The target was a MaoC-like domain-containing protein.

Target sequence: MYFEEFSQGDKFTTRSRVVTGTDIDIFAALTGATNALFLNEEFGKKQGFRGRIAPGMLILALAVGAQYSTGLFDHIVAFLGIDKLKFLSPVYPGDTIKYNVEVIEKRETERQGRGIVVFKWVGENQEGKSVLEAEGIFLIRKREIERA

Starting nanobody, numbered sequentially along the chain: QVQLVESGGGLVQAGDSLRLSCAASGRTSSVKSMAWFRQAPGKEREFVAAILLDNGETYYADSVRGRFTISKDNAKNTVNLRMNSLKSEDTAIYYCAAFPFGAVLIGRPRESLGYWGQGTQVTVSS

Predicted structure:
């Protein structure tokens, strides 16, 4: 979507996605996030969880990925930042996550042809429990004005 | 580019069932999701149900969950809304919508966000 197509108060929900042990393994191998909490079921149980858990940063990356796959971000210029990030509940292999997305701010910039959109994200699992909250800040292209 | 034609509206009694259909034509390959919205007299247009066309995942407003079923008919390029246990509160103009994005628009809709049909009236008398 282009900048003009967003309005403050717009609300979307992404498709659901199963988070797998393979997702965690790939993330750990790629990033070096090889803590036993993410890779070892028995270590997770010893720490009071049901087993191994997904890294919080993986769940954040999936939030952004879910929005790219929808086409909402087809015309972004830049991902500028994340505010107010909180990890609220553990995510286990086999959990299904979807992301509720709200446009909470839309503002013009000095440079023409682009604008800033701020999205509030709430990730929720199959039980409706919040696993993540954050605000994503994006620079998004305006529709091209036909050349004179 | 995408044309939507709703059908199946009418006058029914409370407790009855009704089936709405939405036929899509034109550049339908760009459509990634379809939805039903409704507008009661004096109220804003509101989300009813949606379906993602790639995987068939469905979404419902709380007010209709368990009573309404959205489905697609790939052979006819249509999306249907089966409405069971109708109530007087379900009286509205029902609009079919098609979107070029794979997210479900849940809040207040805007005409600029997709393609919209003309609407079909559903009236539920007590």
């Amino acid at each position: 979507m282009y900048f003009e197509e967003f309005s403050q108060g717009d609300k979307f929900t992404t498709r659901s996605r199963v988070v797998t042990g393979t997702d965690i393994d790939i993330f750990a191998a790629l990033t070096g996030a090889t803590n036993a909490l993410f890779l070892n079921e028995e270590f997770g149980k010893k720490q009071g969880f049901r087993g191994r858990i997904a890294p919080g940063m993986l769940i954040l990356a999936l939030a952004v990925g879910a929005q790219y796959s929808t086409g909402l971000f087809d015309h972004i210029v830049a991902f500028l930042g994340i505010d107010k990030l909180k990890f609220l509940s553990p995510v286990y292999p086999g959990d299904t996550i979807k992301y509720n997305v709200e446009v909470i701010e839309k503002r013009e910039t000095e440079r023409q042809g682009r604008g800033i959109v701020v999205f509030k994200w709430v990730g929720e699992n199959q039980e409706g429990k919040s696993v993540l909250e954050a605000e994503g800040i994006f620079l998004i292209r305006k529709r091209e004005i036909e050349r004179a | 580019q995408v044309q939507l034609v709703e059908s199946g509206g009418g006058l029914v009694q409370a407790g009855d069932s009704l089936r709405l259909s939405c036929a899509a034509s034109g550049r339908t390959s760009s459509v990634k999701s379809m939805a039903w919205f409704r507008q009661a007299p004096g109220k804003e247009r509101e989300f009813v149900a949606a379906i993602l066309l790639d995987n068939g995942e469905t979404y419902y407003a709380d007010s209709v969950r368990g009573r309404f079923t959205i489905s697609k008919d790939n052979a006819k390029n249509t999306v249907n809304l089966r409405m069971n246990s109708l109530k007087s509160e379900d009286t509205a103009i029902y609009y079919c919508a098609a979107f070029p994005f794979g997210a479900v628009l849940i809040g207040r809709p805007r005409e600029s966000l997709g393609y919209w049909g003309q609407g079909t009236q559903v009236t539920v008398s007590s």

All structures here were modeled, and every binding outcome is a prediction drawn from those models rather than a measurement.

The first mutant combined L52D in CDR2 with A103Y, I106E and R110Y in CDR3, and was predicted to diminish binding sharply. In the starting design, L52 rested against target R15, A103 against target F12 and T70, and I106 against target T13. Binder R110 formed a salt bridge with target D10 and hydrogen bonds to target S7 and the E5 backbone. The mutant had no reliable pose, but charging two hydrophobic contacts while removing a salt bridge plausibly cost too much. The starting design remained the template, the best design so far and the basis for the next mutant.

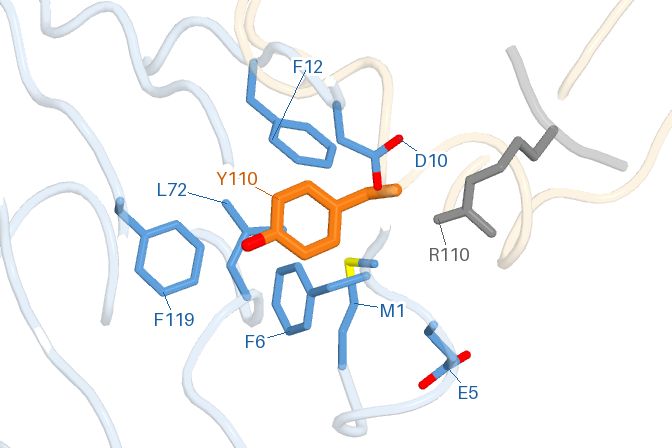
R110Y laid onto the template's pose near target E5, D10 and F12, with the old side chain gray, the new one orange and target residues blue. Each close-up shows one of several predicted models, with close polar atoms joined by dashes; some don't hold up in repeat predictions, and the text doesn't count them.

The CDR3 replacements L105V and I106P were together expected to enhance affinity. L105 had leaned on target F12, whereas the shorter valine only grazed K11 and F12. Proline, which has no backbone NH, gave up the main-chain hydrogen bond from I106 to target K11 and the contact with T13, settling against K11 and F12 instead. Elsewhere, binder K32 gained a salt bridge with target D74, binder L113 reached target D10, and binder Y59 took over from E57 in hydrogen bonding to target S16. Proline may have stiffened the loop in a useful shape, although neither replacement was tested alone. This mutant became the template.

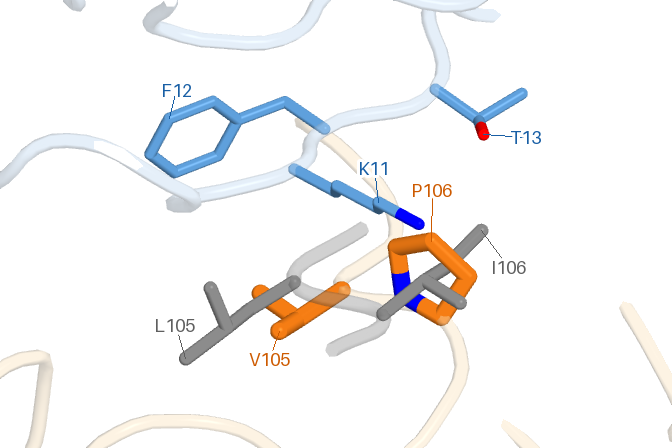
L105V and I106P beside target K11, F12 and T13.

Pairing V104E with the reversion P106I was predicted to be very harmful. The backbone of V104 had hydrogen bonded to that of target T13, while P106 lay against the same target strand at K11 and F12. No convincing complex emerged. A partly buried glutamate or the loss of proline's rigidity could have disturbed this pairing, and both replacements were dropped.

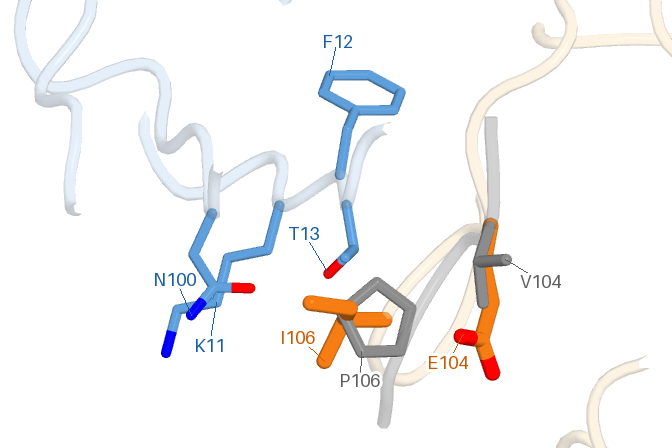
V104E and P106I with target K11, F12, T13 and N100.

With G102S and V105H in CDR3, affinity was expected to fall steeply. G102 had shared a main-chain hydrogen bond with T70 in a target helix, and V105 had only brushed target K11 and F12. The mutant could not be placed with confidence, and those modest side-chain contacts did not explain so large a loss. The template was kept.

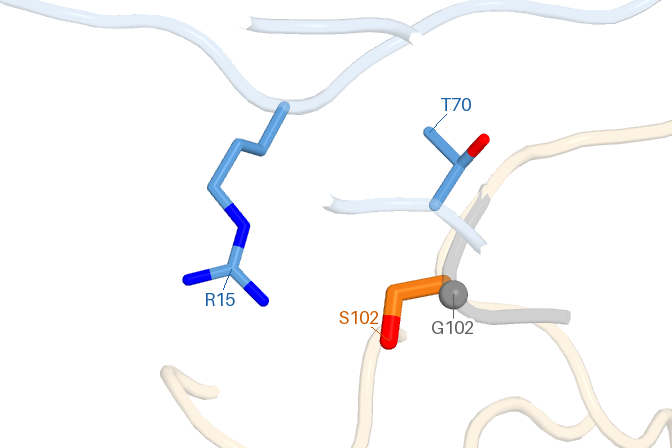
G102S near target R15 and T70.

The adjacent CDR3 replacements F101L and G102R were predicted to diminish binding greatly. Leucine kept the phenylalanine's contacts with target M1 and F12 but exchanged target L72 for G71. Arginine lost the glycine's hydrogen bond to target T70 and just reached target R15, another positive residue. The binder shifted, losing its K32 salt bridge, the bond from Y59 to target S16 and the contact of P106 with target F12. The damage thus seemed to spread beyond the replaced positions, and the mutant was set aside.

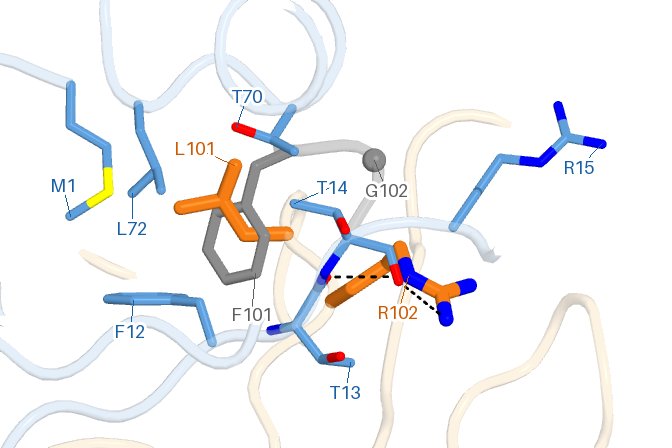
F101L and G102R among target M1, F12, R15, T70 and L72.

Next came L52N in CDR2 with V105M in CDR3, a combination expected to reduce affinity severely. L52 had lain against target R15, and V105 had made light contact with target K11 and F12. Asparagine offers less nonpolar surface than leucine, and methionine needs more room than valine, but without a dependable pose neither explanation could be singled out. Neither replacement was carried forward.

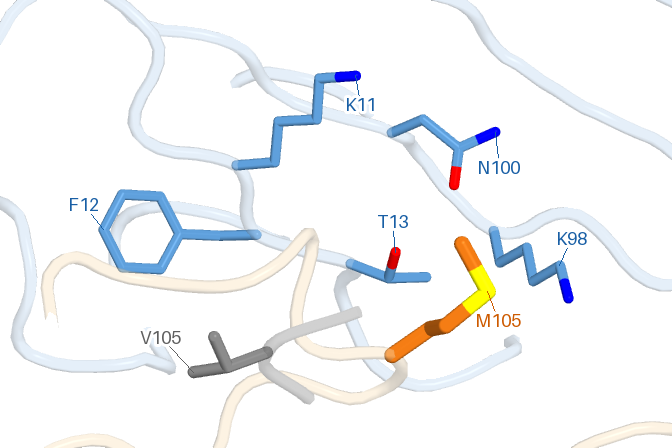
V105M laid onto the template's pose near target K11, F12, T13 and K98.

A mutant carrying F101T and V104P was predicted to be highly harmful. The ring of F101 had nestled among target M1, F12 and L72, a hydrophobic patch that threonine would cover poorly. Proline at 104 might also have disrupted the backbone pairing with target T13. These remained inferences, since no trustworthy pose was found, and the template stood.

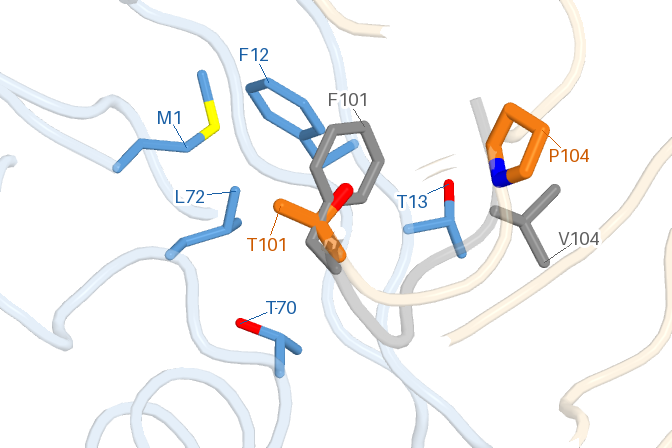
F101T and V104P laid onto the template's pose, with target M1, F12, T13 and L72.

Combining L52N with P106S was expected to reduce affinity by a wide margin. Both put small polar groups where nonpolar side chains had met the target, at R15 for L52 and at K11 and F12 for P106. The binder's position became uncertain, perhaps through loss of this packing, and the mutant was discarded.

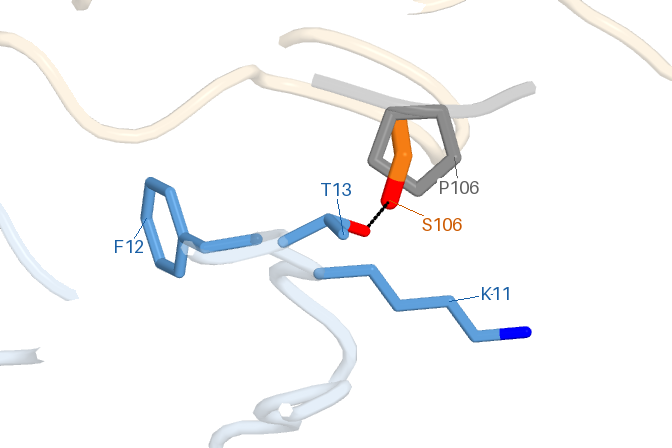
P106S beside target K11, F12 and T13.

The single CDR3 replacement G102Y was predicted to boost binding. Tyrosine preserved the main-chain hydrogen bond to target T70 and added packing against that residue, which glycine had not supplied. Binder N55 also gained a hydrogen bond to target R15. Position 102 evidently did not require glycine, and covering T70 was a likely source of the gain. This mutant became the template.

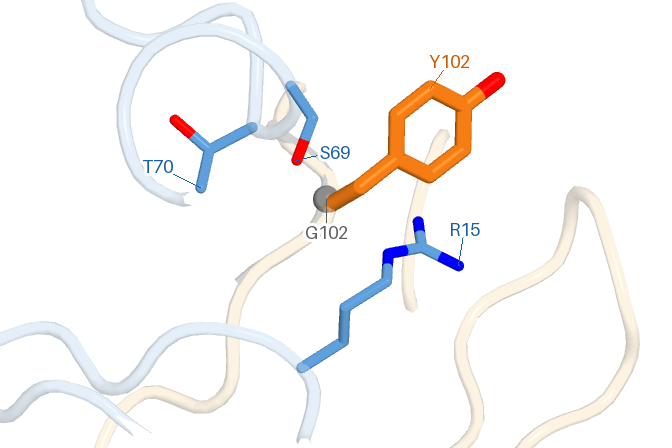
G102Y with target R15, S69 and T70.

Four CDR3 replacements, Y102P, A103G, G107R and R110K, were jointly predicted to be helpful. Proline stayed against target T70 but lost the backbone hydrogen bond there. Glycine at 103 traded alanine's contact with T70 for a main-chain bond to target R15. G107 had made no lasting contact, whereas R107 paired its backbone with target K11, lay along K11, F12 and T13, and hydrogen bonded to T13. K110 retained arginine's salt bridge to target D10 and its bonds to E5 and S7, suggesting that either positive side chain suited this spot.

In CDR2, E57 regained its hydrogen bonds to target S16 and exchanged a salt bridge with target R15 for packing, while binder N55 and Y59 lost their respective bonds to R15 and S16. The fuller engagement of the target strand was a plausible cause of the gain, though no single replacement could be credited. All four entered the template.

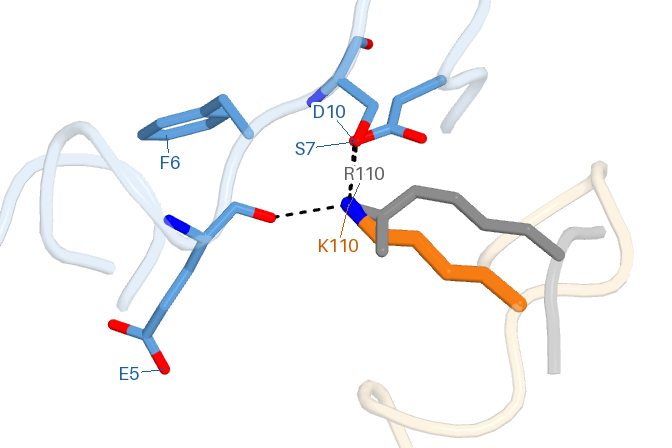
R110K near target E5, F6, S7 and D10.

On its own, L52N was predicted to diminish binding drastically. Leucine had pressed against target R15, and with asparagine no credible pose remained. Arginine has a nonpolar stem beneath its charged tip, which probably made leucine the better partner. L52N might therefore have been enough to sink the two earlier mutants that contained it, leaving V105M and P106S unjudged. Leucine was retained.

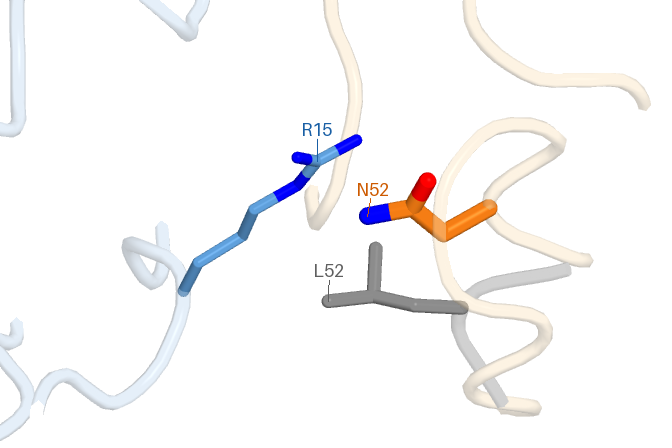
L52N beside target R15.

Y59R in CDR2, together with F101Y, G103P and L113A in CDR3, was expected to reduce affinity greatly. Y59 had covered target T13 and T14 and bonded to the T14 backbone. F101 had touched target M1, L113 had touched target M1 and F12, and G103 had paired with the backbone of target R15. The new arrangement could not be resolved. Lost hydrophobic surface and a constrained backbone at 103 were both possible causes, and the template was unchanged.

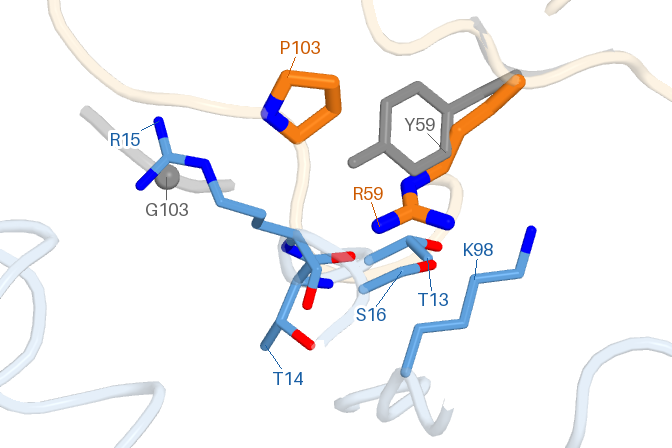
Y59R and G103P laid onto the template's pose near target T13, T14, R15 and S16.

The pair L52K and L113P was predicted to be strongly harmful. Lysine put a positive charge where leucine had met target R15, inviting repulsion, while proline shortened the side chain that had reached target M1 and F12 and may have bent the loop. No reliable complex was available to separate these effects, and both leucines stayed.

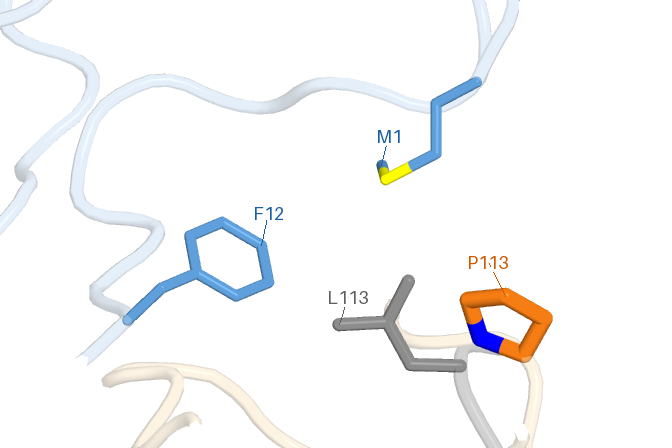
L113P laid onto the template's pose beside target M1 and F12.

Introducing G103S and K110W was predicted to diminish binding markedly. Tryptophan could not reproduce the lysine's salt bridge with target D10, and its bulk may have fitted poorly near target E5 and S7. Serine might also have hindered the backbone shape that let G103 bond to target R15. The mutant yielded no clear pose and was not kept.

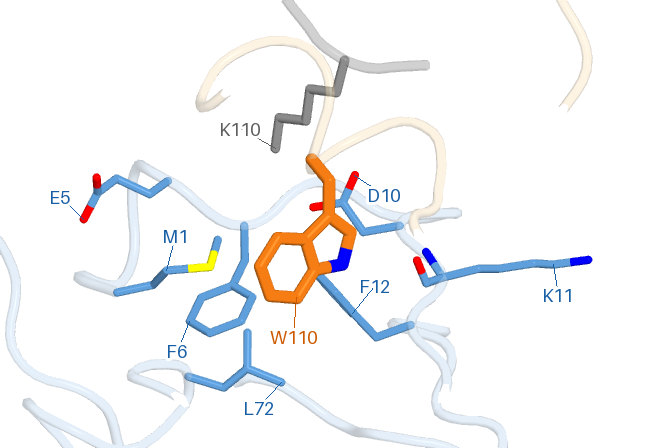
K110W laid onto the template's pose among target M1, E5, F6, D10 and F12.

A mutant with Y59L, P102S, G103R and V104T was expected to reduce affinity substantially. L59 still touched target T13 but lost tyrosine's packing and hydrogen bond at T14. S102 left target T70 and bonded through its backbone to target R15. R103 kept the main-chain bond to R15 and reached target S69, but brought its positive charge close to that of R15. V104 had contacted target F12, T13, T14 and T70, whereas threonine bonded to the T13 backbone and touched T70 and L72.

Although binder R108 gained contact with target D10, F101 lost target M1, and R107 lost its packing on target F12 and its bond to T13. The new polar contacts apparently failed to offset charge repulsion and lost packing, so the template was retained.

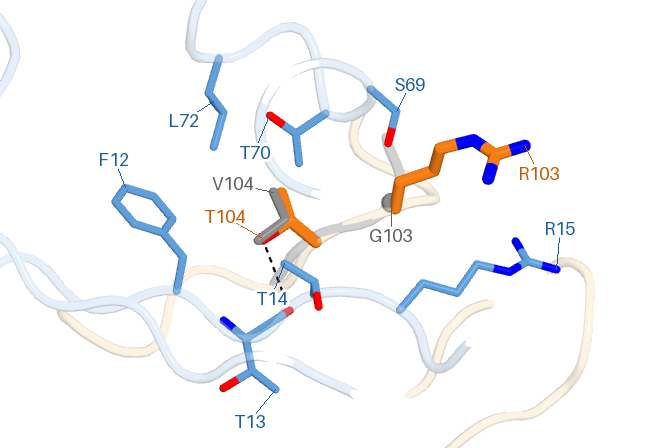
G103R and V104T with target F12, T13, R15, S69 and T70.

The best design overall carried G102P, A103G, L105V, I106P, G107R and R110K relative to the start. Its interface was modeled with confidence, and it was predicted to bind far better than the starting nanobody.

Final sequence: QVQLVESGGGLVQAGDSLRLSCAASGRTSSVKSMAWFRQAPGKEREFVAAILLDNGETYYADSVRGRFTISKDNAKNTVNLRMNSLKSEDTAIYYCAAFPFPGVVPRRPKESLGYWGQGTQVTVSS

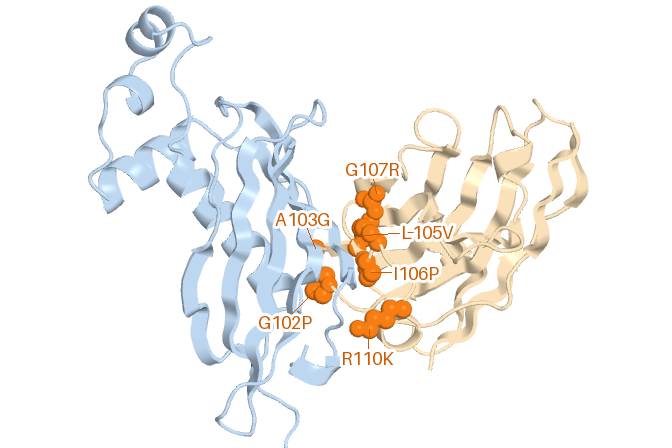
The whole final complex, with the target pale blue, the binder pale orange and side chains that differ from the start as orange spheres.

The predictions favored a binder whose CDR3 ran along target K11 to R15, with backbone hydrogen bonds from binder G103, V105 and R107 to target R15, T13 and K11, respectively. Nonpolar side chains at binder positions 101, 104, 106 and 113 covered target M1 and F12, while tyrosine or proline at 102 covered target T70. Lysine or arginine at 110 complemented target D10. In CDR2, the preferred arrangement placed leucine at 52 and acidic residues at 54 and 57 around target R15 and S16, with tyrosine at 59 over target T13 and T14.

The clearest thing to avoid was a polar replacement for L52, shown in isolation for asparagine. Evidence from combined replacements also argued, less directly, against positive charge near target R15, aromatic residues at binder position 110, and replacements that stripped nonpolar surface from CDR3 or disturbed its backbone pairing with the target.